# Mutating a minibinder against a bacterial nuclear transport factor 2 family protein

The target, a bacterial nuclear transport factor 2 family protein: MPDTTNTKSDLEILTQLNADFLASVQNGDVRRFEQILAEDFMASLPDFLLRDKKQFLDMMAAPRPFGELKADDVRIRLLGDFAIIHAHMTFRTADGVRRQGRYTDDWQRRDGKWLCVAANTFWEP

The starting binder, 87 residues long: MTDEERAEAFVALVERSRSPAEISRRGARFLRRELGFSPGQAGFFILFAHMGDILEYLREGAGSDPEKRERLIERFARLFAAGRRAQ

In silico complex, binder last:
Amino acid sequence: MPDTTNTKSDLEILTQLNADFLASVQNGDVRRFEQILAEDFMASLPDFLLRDKKQFLDMMAAPRPFGELKADDVRIRLLGDFAIIHAHMTFRTADGVRRQGRYTDDWQRRDGKWLCVAANTFWEP
Amino acid sequence: MTDEERAEAFVALVERSRSPAEISRRGARFLRRELGFSPGQAGFFILFAHMGDILEYLREGAGSDPEKRERLIERFARLFAAGRRAQ
């Protein structure tokens, strides 16, 4: 195992990556997504369309129809070189309506770095 | 067309669609053609962020309640106007 000079555990790293993912969704931070999404990343989104990395980034560049995106009830499951982040999320639409849903994001350690390989999002009616 | 007329047309499209995938495919095309949304904006703004609202409307009996239909049209008209300004 790596020595203690690496001061971050996988759990700490994934916790920060989850925060970065949410912030990048809220702010349209395509540059950060380029860094943390695997090249073979795919997203299953609640518009019932499957998107690859390029299609996802194109969407993330568009103006935001929401604000106040937050996650809670966060559970990170470490499964060796694979991890799943489960969370509840809330946001507010541009016309002020509060919405909620859940997501799961799948992460894989590749060449010493955690990269997101899949995301799934569903809304609660 | 006004945004209100566009919103009514969009709601009608939603009502005659047979699945969420059809709503996404046809709805995105509508938003791009009628509002000038980019493919990303069309997918992200109305269909991604508001798909739950659309499905809940359909589950509750769609056009059987004219007041609910009119409120959805008015809401989408405002959201369409905001989305066009954000371009």
């Amino acid at each position: 195992m790596p020595d203690t000079t690496n001061t971050k555990s996988d759990l700490e790293i994934l916790t920060q990556l989850n925060a970065d993912f949410l912030a990048s969704v809220q702010n349209g931070d395509v540059r950060r997504f380029e860094q943390i999404l695997a090249e073979d990343f795919m997203a299953s989104l609640p518009d019932f369309l499957l998107r690859d990395k390029k299609q996802f980034l194109d969407m993330m560049a568009a103006p935001r129809p929401f604000g106040e995106l937050k996650a809670d009830d966060v559970r990170i499951r470490l499964l060796g070189d694979f991890a799943i982040i489960h969370a509840h999320m809330t946001f507010r639409t541009a016309d002020g309506v509060r919405r909620q849903g859940r997501y799961t994001d799948d992460w894989q350690r590749r060449d010493g770095k955690w990269l997101c390989v899949a995301a799934n999002t569903f809304w609660e009616p | 067309m006004t945004d209100e007329e566009r919103a009514e047309a969009f709601v009608a499209l939603v009502e005659r669609s047979r699945s969420p995938a059809e709503i996404s495919r046809r709805g995105a095309r509508f938003l791009r053609r009628e509002l000038g949304f980019s493919p990303g904006q069309a997918g992200f703004f109305i269909l991604f962020a508001h798909m739950g609202d659309i499905l809940e409307y359909l589950r509750e009996g769609a056009g059987s309640d004219p007041e609910k239909r009119e409120r959805l049209i008015e809401r989408f008209a405002r959201l369409f106007a905001a989305g066009r300004r954000a371009q």

The site combines nonpolar target residues (Leu45, Phe48, Leu49, Met59, Met60, Phe91, Trp123), a loop running from Ala62 to Phe66, and charged residues including Asp47, Asp95 and Arg99. The binder meets it mainly with helix 3, flanked by helices 2 and 4.

All structures and binding outcomes here are computed, not measured. Each step mutates the best design so far, called the reference, and is compared with it.

Step 1. Against the reference, the Gly52→Leu variant ties on predicted affinity. The binder's Gly52, in helix 3, only grazes target Trp123, and leucine merely brushes Trp123, Glu124 and Pro125. The added bulk finds no snug place to sit, which may be why it earns nothing. The starting design remains the reference.

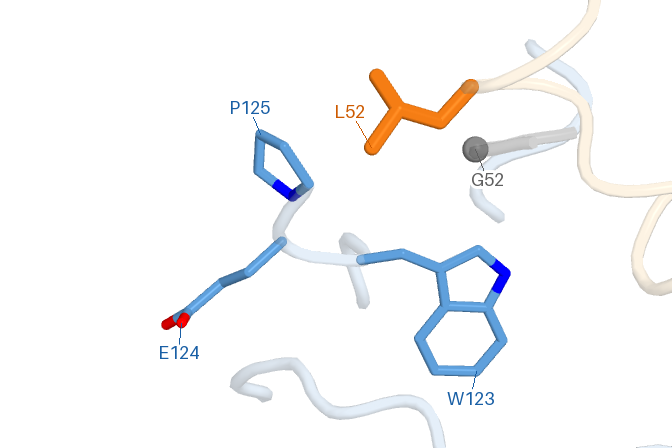
Gly52→Leu beside target Trp123, Glu124 and Pro125, with the old side chain in gray, the new in orange and target residues in blue. Here and below, any dashes link polar atoms that lie close in one sampled model; a bond that most other predictions lack is treated as absent in the text.

Step 2. Gly43→Asp in the binder is predicted to be on par with the reference. This helix 3 glycine lies loosely near target Asp47, Arg51 and Met59. Aspartate packs on Met59 but forms no salt bridge with Arg51. Meanwhile, the hydrogen bond to the backbone of target Asp47 passes from binder Ser24 to Ala21. The changes seem to cancel, and the mutation is dropped.

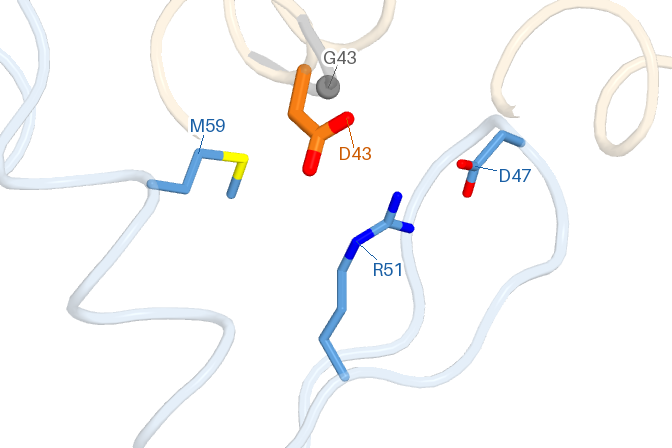
Gly43→Asp with target Asp47, Arg51 and Met59.

Step 3. The Gly52→Pro variant is judged better than the reference in modelled binding. Where glycine hardly reached the target, proline packs on Trp123 and Arg99. Binder Leu47 also settles against target Leu45, Pro46 and Asp47, while binder Phe48 leaves Leu45 and Pro46. Leucine at 52 prompted a similar exchange without benefit, so the gain more plausibly comes from proline's compact ring and restricted backbone. This variant becomes the reference.

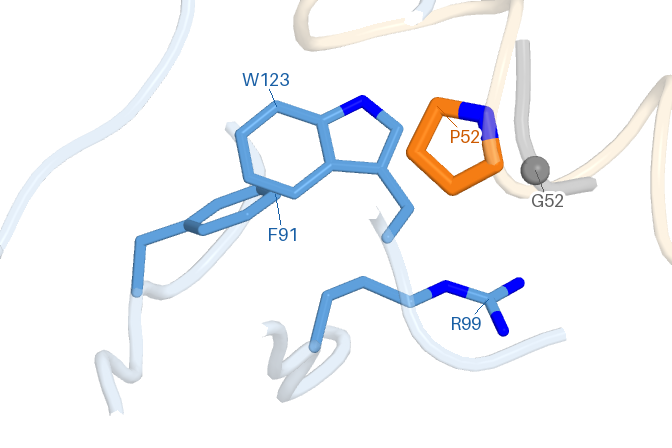
Gly52→Pro with target Phe91, Arg99 and Trp123.

Step 4. The predicted effect of Leu47→Tyr is weaker engagement of the target. The binder's Leu47, in helix 3, packs on target Leu45, Pro46, Asp47, Met59 and Trp123. Tyrosine keeps most of this, along with the backbone hydrogen bond to Trp123, but no longer packs on that tryptophan. The salt bridge from binder Glu56 to target Arg99 also goes. A long, flat ring probably fits this space less well, and leucine stays.

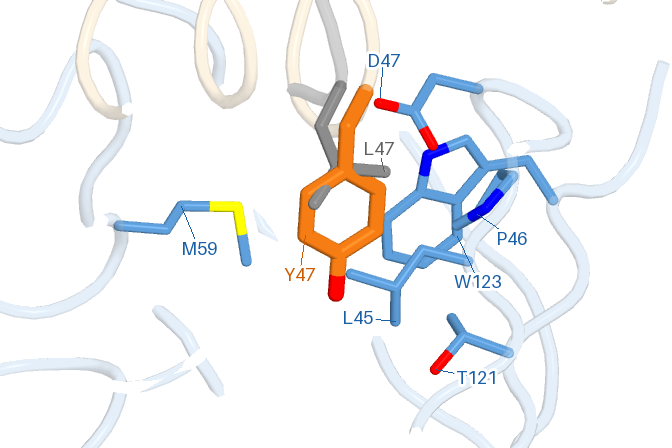
Leu47→Tyr with target Leu45, Pro46, Asp47, Met59, Thr121 and Trp123.

Step 5. In silico, the affinity of the Phe48→Met + Asp65→Ser variant improves over the reference. The binder's Phe48, in helix 3, packs on target Phe66, Phe91 and Trp123, whereas methionine in this model only skims Thr93. Binder position 65 lies in a loop and makes no lasting target contact with either side chain. These contacts do not explain the gain, and neither mutation is tested alone. Both enter the reference.

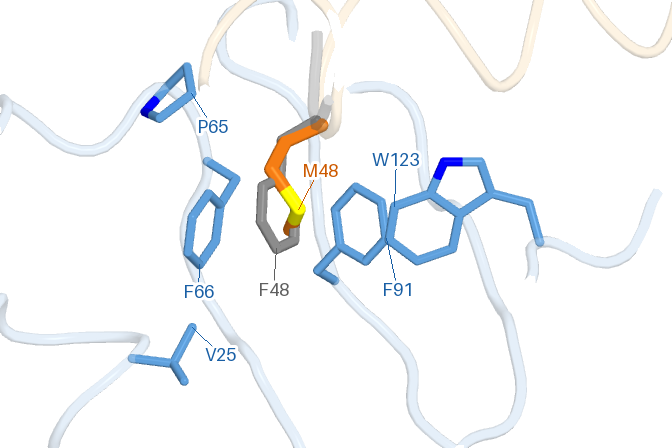
Phe48→Met with target Val25, Pro65, Phe66, Phe91 and Trp123.

Step 6. The Leu47→Ala variant shows reduced predicted binding. Alanine still touches target Asp47 and makes a backbone hydrogen bond to Trp123, but gives up leucine's packing on Leu45, Pro46, Met59 and Trp123. A methyl group is presumably too small to cover this nonpolar patch, and new backbone hydrogen bonds from binder Met48 and Ala49 do not make up for it. The reference is unchanged.

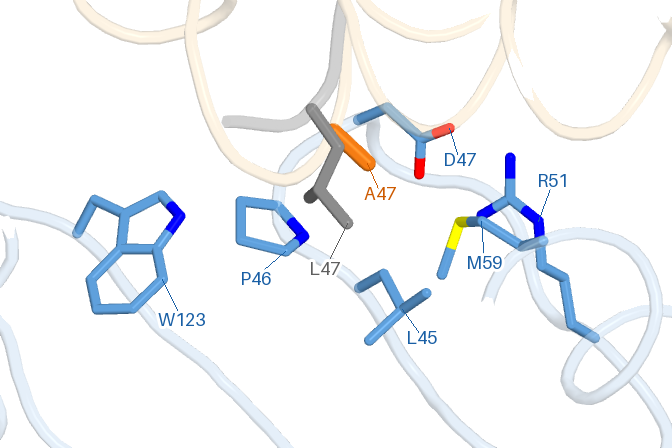
Leu47→Ala with target Leu45, Pro46, Asp47, Arg51, Met59 and Trp123.

Step 7. Against the reference, Met48→Ser loses heavily on predicted affinity. Serine sits near target Pro65, Phe66, Phe91 and Trp123 without packing firmly on any, and binder Met51 loses Trp123. Methionine's own contact is faint in the reference model, so the size of the loss is hard to read from contacts. A short, polar side chain is probably a poor match for such aromatic surroundings. Met48 is kept.

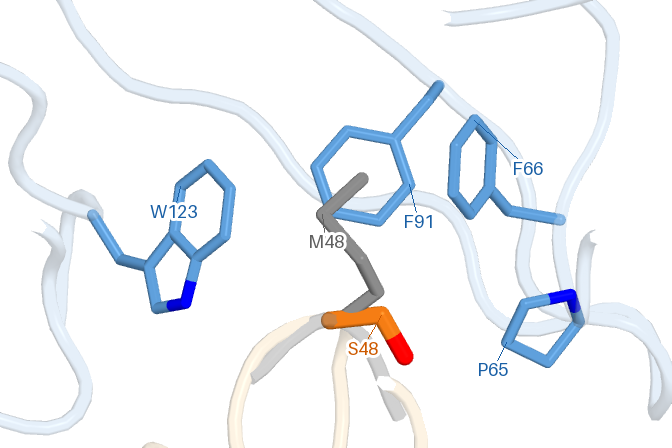
Met48→Ser with target Pro65, Phe66, Phe91 and Trp123.

Step 8. Met48→Val + Met51→Val is predicted to give a much poorer binder than the reference. Val48 packs on target Pro65, Phe66 and Phe91, more than methionine did, while position 51, also in helix 3, trades Trp123 for Asp47. Valine is short and branches close to the backbone, which helices tend to disfavor, so it may cost both reach and stability. The blame cannot be divided between the mutations, and both are discarded.

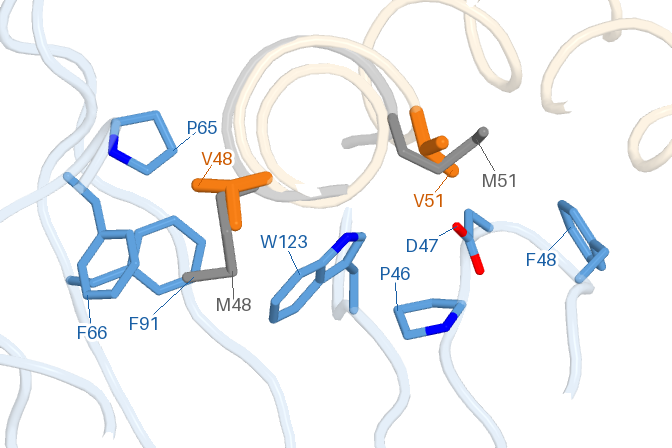
Met48→Val + Met51→Val with target Pro46, Asp47, Phe48, Pro65, Phe66, Phe91 and Trp123.

Step 9. The Leu47→Trp variant is judged far worse in modelled binding. Tryptophan keeps target Pro46, Met59 and Trp123 and reaches Phe66, but loses Leu45 and Asp47. Binder Leu79 also leaves target Asp95. With alanine, tyrosine and tryptophan all falling short, position 47 appears to need a medium-sized aliphatic shape, and leucine is retained.

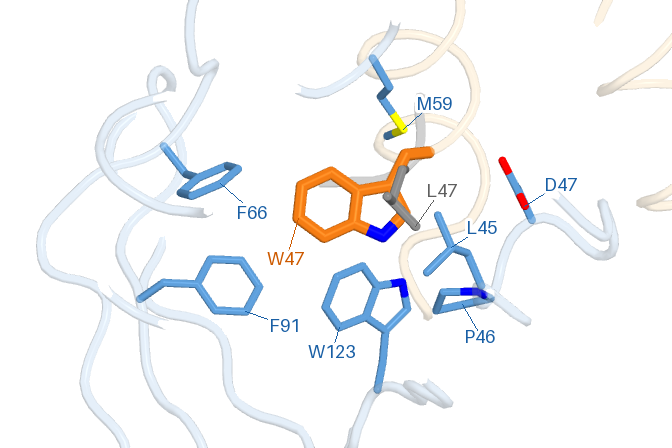
Leu47→Trp with target Leu45, Pro46, Asp47, Met59, Phe66, Phe91 and Trp123.

Step 10. The predicted effect of Phe44→Tyr is a large drop in target engagement. The binder's Phe44, in helix 3, nestles among target Met59, Met60, Arg64, Pro65 and Phe66. Tyrosine touches the same residues, though binder Met51 loses Trp123. The contacts say little here, but a hydroxyl in a close, largely nonpolar pocket could crowd it and be costly to strip of water. The mutation is not kept.

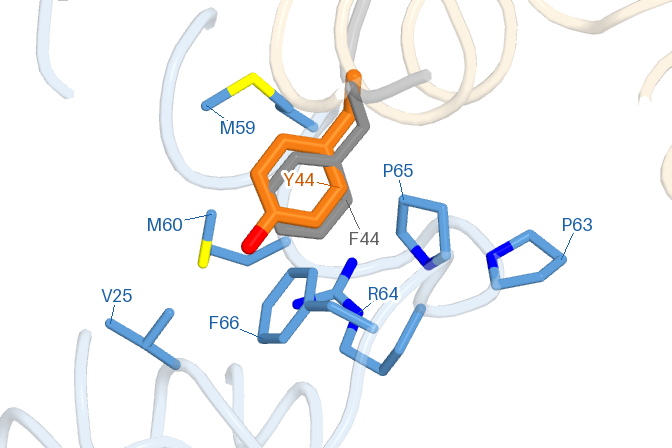
Phe44→Tyr with target Val25, Met59, Met60 and Pro63 to Phe66.

Step 11. In silico, Gly40→Ala improves affinity over the reference. Glycine, in helix 3, makes only glancing contact with target Asp58, Met59 and Ala62, while alanine packs on Asp58. Binder Ala21 gains target Phe48 and binder Ala82 gains target Ala94, although binder Met51 loses Trp123. The methyl group may both fill a small gap and steady the helix. This variant is the new reference.

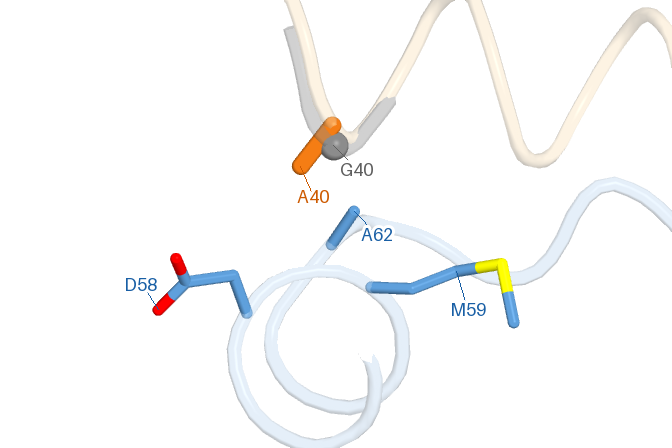
Gly40→Ala with target Asp58, Met59 and Ala62.

Step 12. The Gly43→Ala + Phe44→Tyr variant shows sharply reduced predicted binding. Like the glycine it replaces, Ala43 hardly meets the target, grazing Arg51 and Met59. Tyr44 gains a hydrogen bond to target Arg64 but loses Met60, and binder Ala21, Ala40 and Gln41 all lose packing. Step 10 makes tyrosine the likelier cause, though alanine's own effect is unknown. Neither is carried forward.

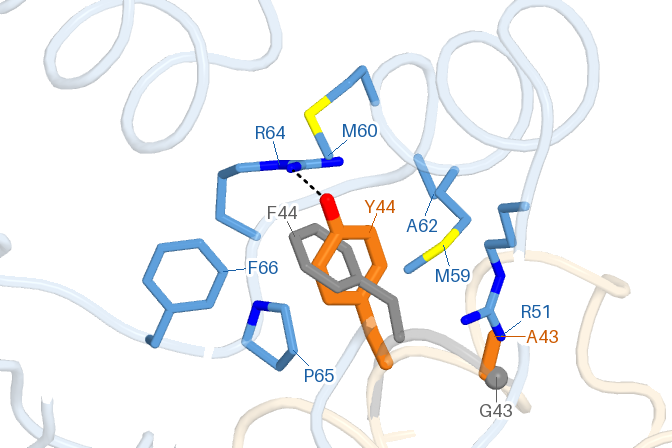
Gly43→Ala + Phe44→Tyr with target Arg51, Met59, Met60, Ala62 and Arg64 to Phe66.

Step 13. Against the reference, which now carries Ala40, Phe44→Tyr alone loses by a wide margin on predicted affinity. Tyrosine keeps phenylalanine's packing partners and adds a hydrogen bond to target Arg64. However, binder Ala21 leaves target Phe48, and the salt bridge from binder Arg78 to target Asp95 breaks. Giving the hydroxyl a partner apparently does not offset the cost of accommodating it. Phe44 stays.

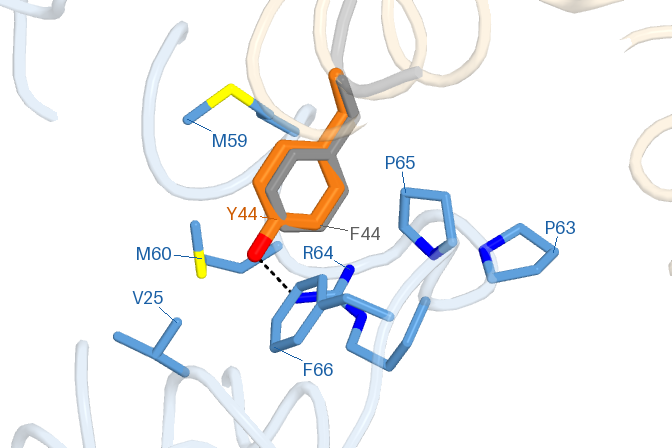
Phe44→Tyr with target Val25, Met59, Met60 and Pro63 to Phe66.

Step 14. Phe44→Tyr + Ala82→Glu is predicted to bind far more poorly than the reference. Beforehand, Phe44 fills its pocket and Ala82, in helix 4, rests on target Ala94. The variant cannot be placed reliably on the target, so its contacts cannot be interpreted. Tyrosine's earlier results could account for the loss, and the pair is discarded.

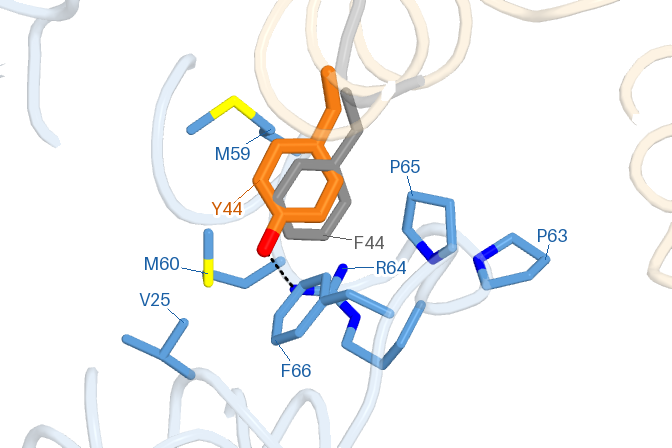
Phe44→Tyr with target Val25, Met59, Met60 and Pro63 to Phe66.

Step 15. Ala82→Glu alone is judged about equivalent to the reference in modelled binding. Glutamate keeps the contact with target Ala94 and extends to Asp95, where extra packing may be offset by the nearness of like charges. This tolerance points to tyrosine as the main problem in step 14. With no gain, Ala82 remains.

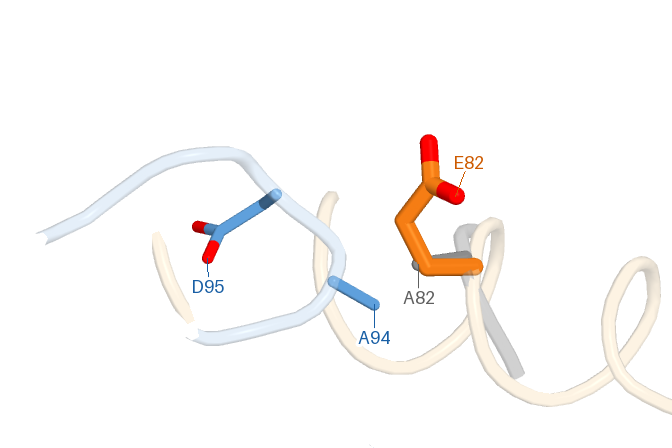
Ala82→Glu with target Ala94 and Asp95.

Step 16. The predicted effect of Arg25→His is much weaker target engagement. The binder's Arg25, in helix 2, packs on target Leu49, while histidine holds no consistent contact. Binder Ser24, Ala40 and Gln41 also lose their packing on target Asp47, Asp58 and Pro63, respectively, despite some new contacts nearby. Arginine's long hydrocarbon stem probably supplies reach that histidine lacks, and it is kept.

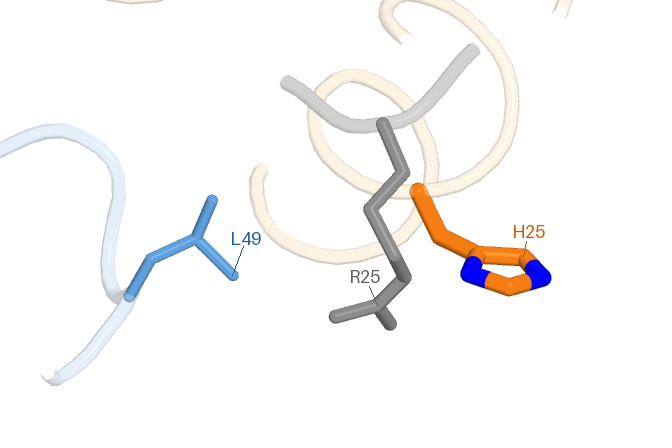
Arg25→His with target Leu49.

The best design overall comes from step 11 and carries Gly40→Ala + Phe48→Met + Gly52→Pro + Asp65→Ser. It is predicted to bind far better than the start, with a confidently modelled interface.

Its sequence: MTDEERAEAFVALVERSRSPAEISRRGARFLRRELGFSPAQAGFFILMAHMPDILEYLREGAGSSPEKRERLIERFARLFAAGRRAQ

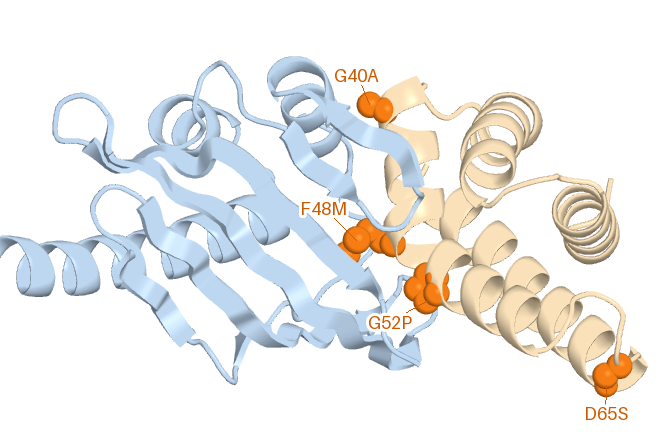
The final complex, with the target in pale blue, the binder in pale orange and side chains that differ from the start as orange spheres.

The predictions favor a closely fitted, nonpolar face on binder helix 3. Position 44 wants phenylalanine against target Met59, Met60 and the Arg64 to Phe66 loop, and position 47 wants leucine across Leu45, Pro46, Met59 and Trp123. Position 48 appears to suit a long, nonpolar side chain: in the final model, methionine packs on target Pro65, Phe66, Phe91 and Trp123. Compact residues do well nearby, with alanine at 40 against target Asp58 and proline at 52 against Arg99 and Trp123.

At the edges, the predictions favor keeping binder Arg25 on target Leu49. The final model also pairs binder Asp53 with target Arg99, and binder Arg75 and Arg78 with target Asp95, though no step tests these salt bridges directly. They argue against tyrosine at 44, an aromatic ring or alanine at 47, serine at 48, valines at 48 and 51 together, and histidine at 25. At this site, the shape and polarity of a side chain appear to matter more than how many neighbors it touches.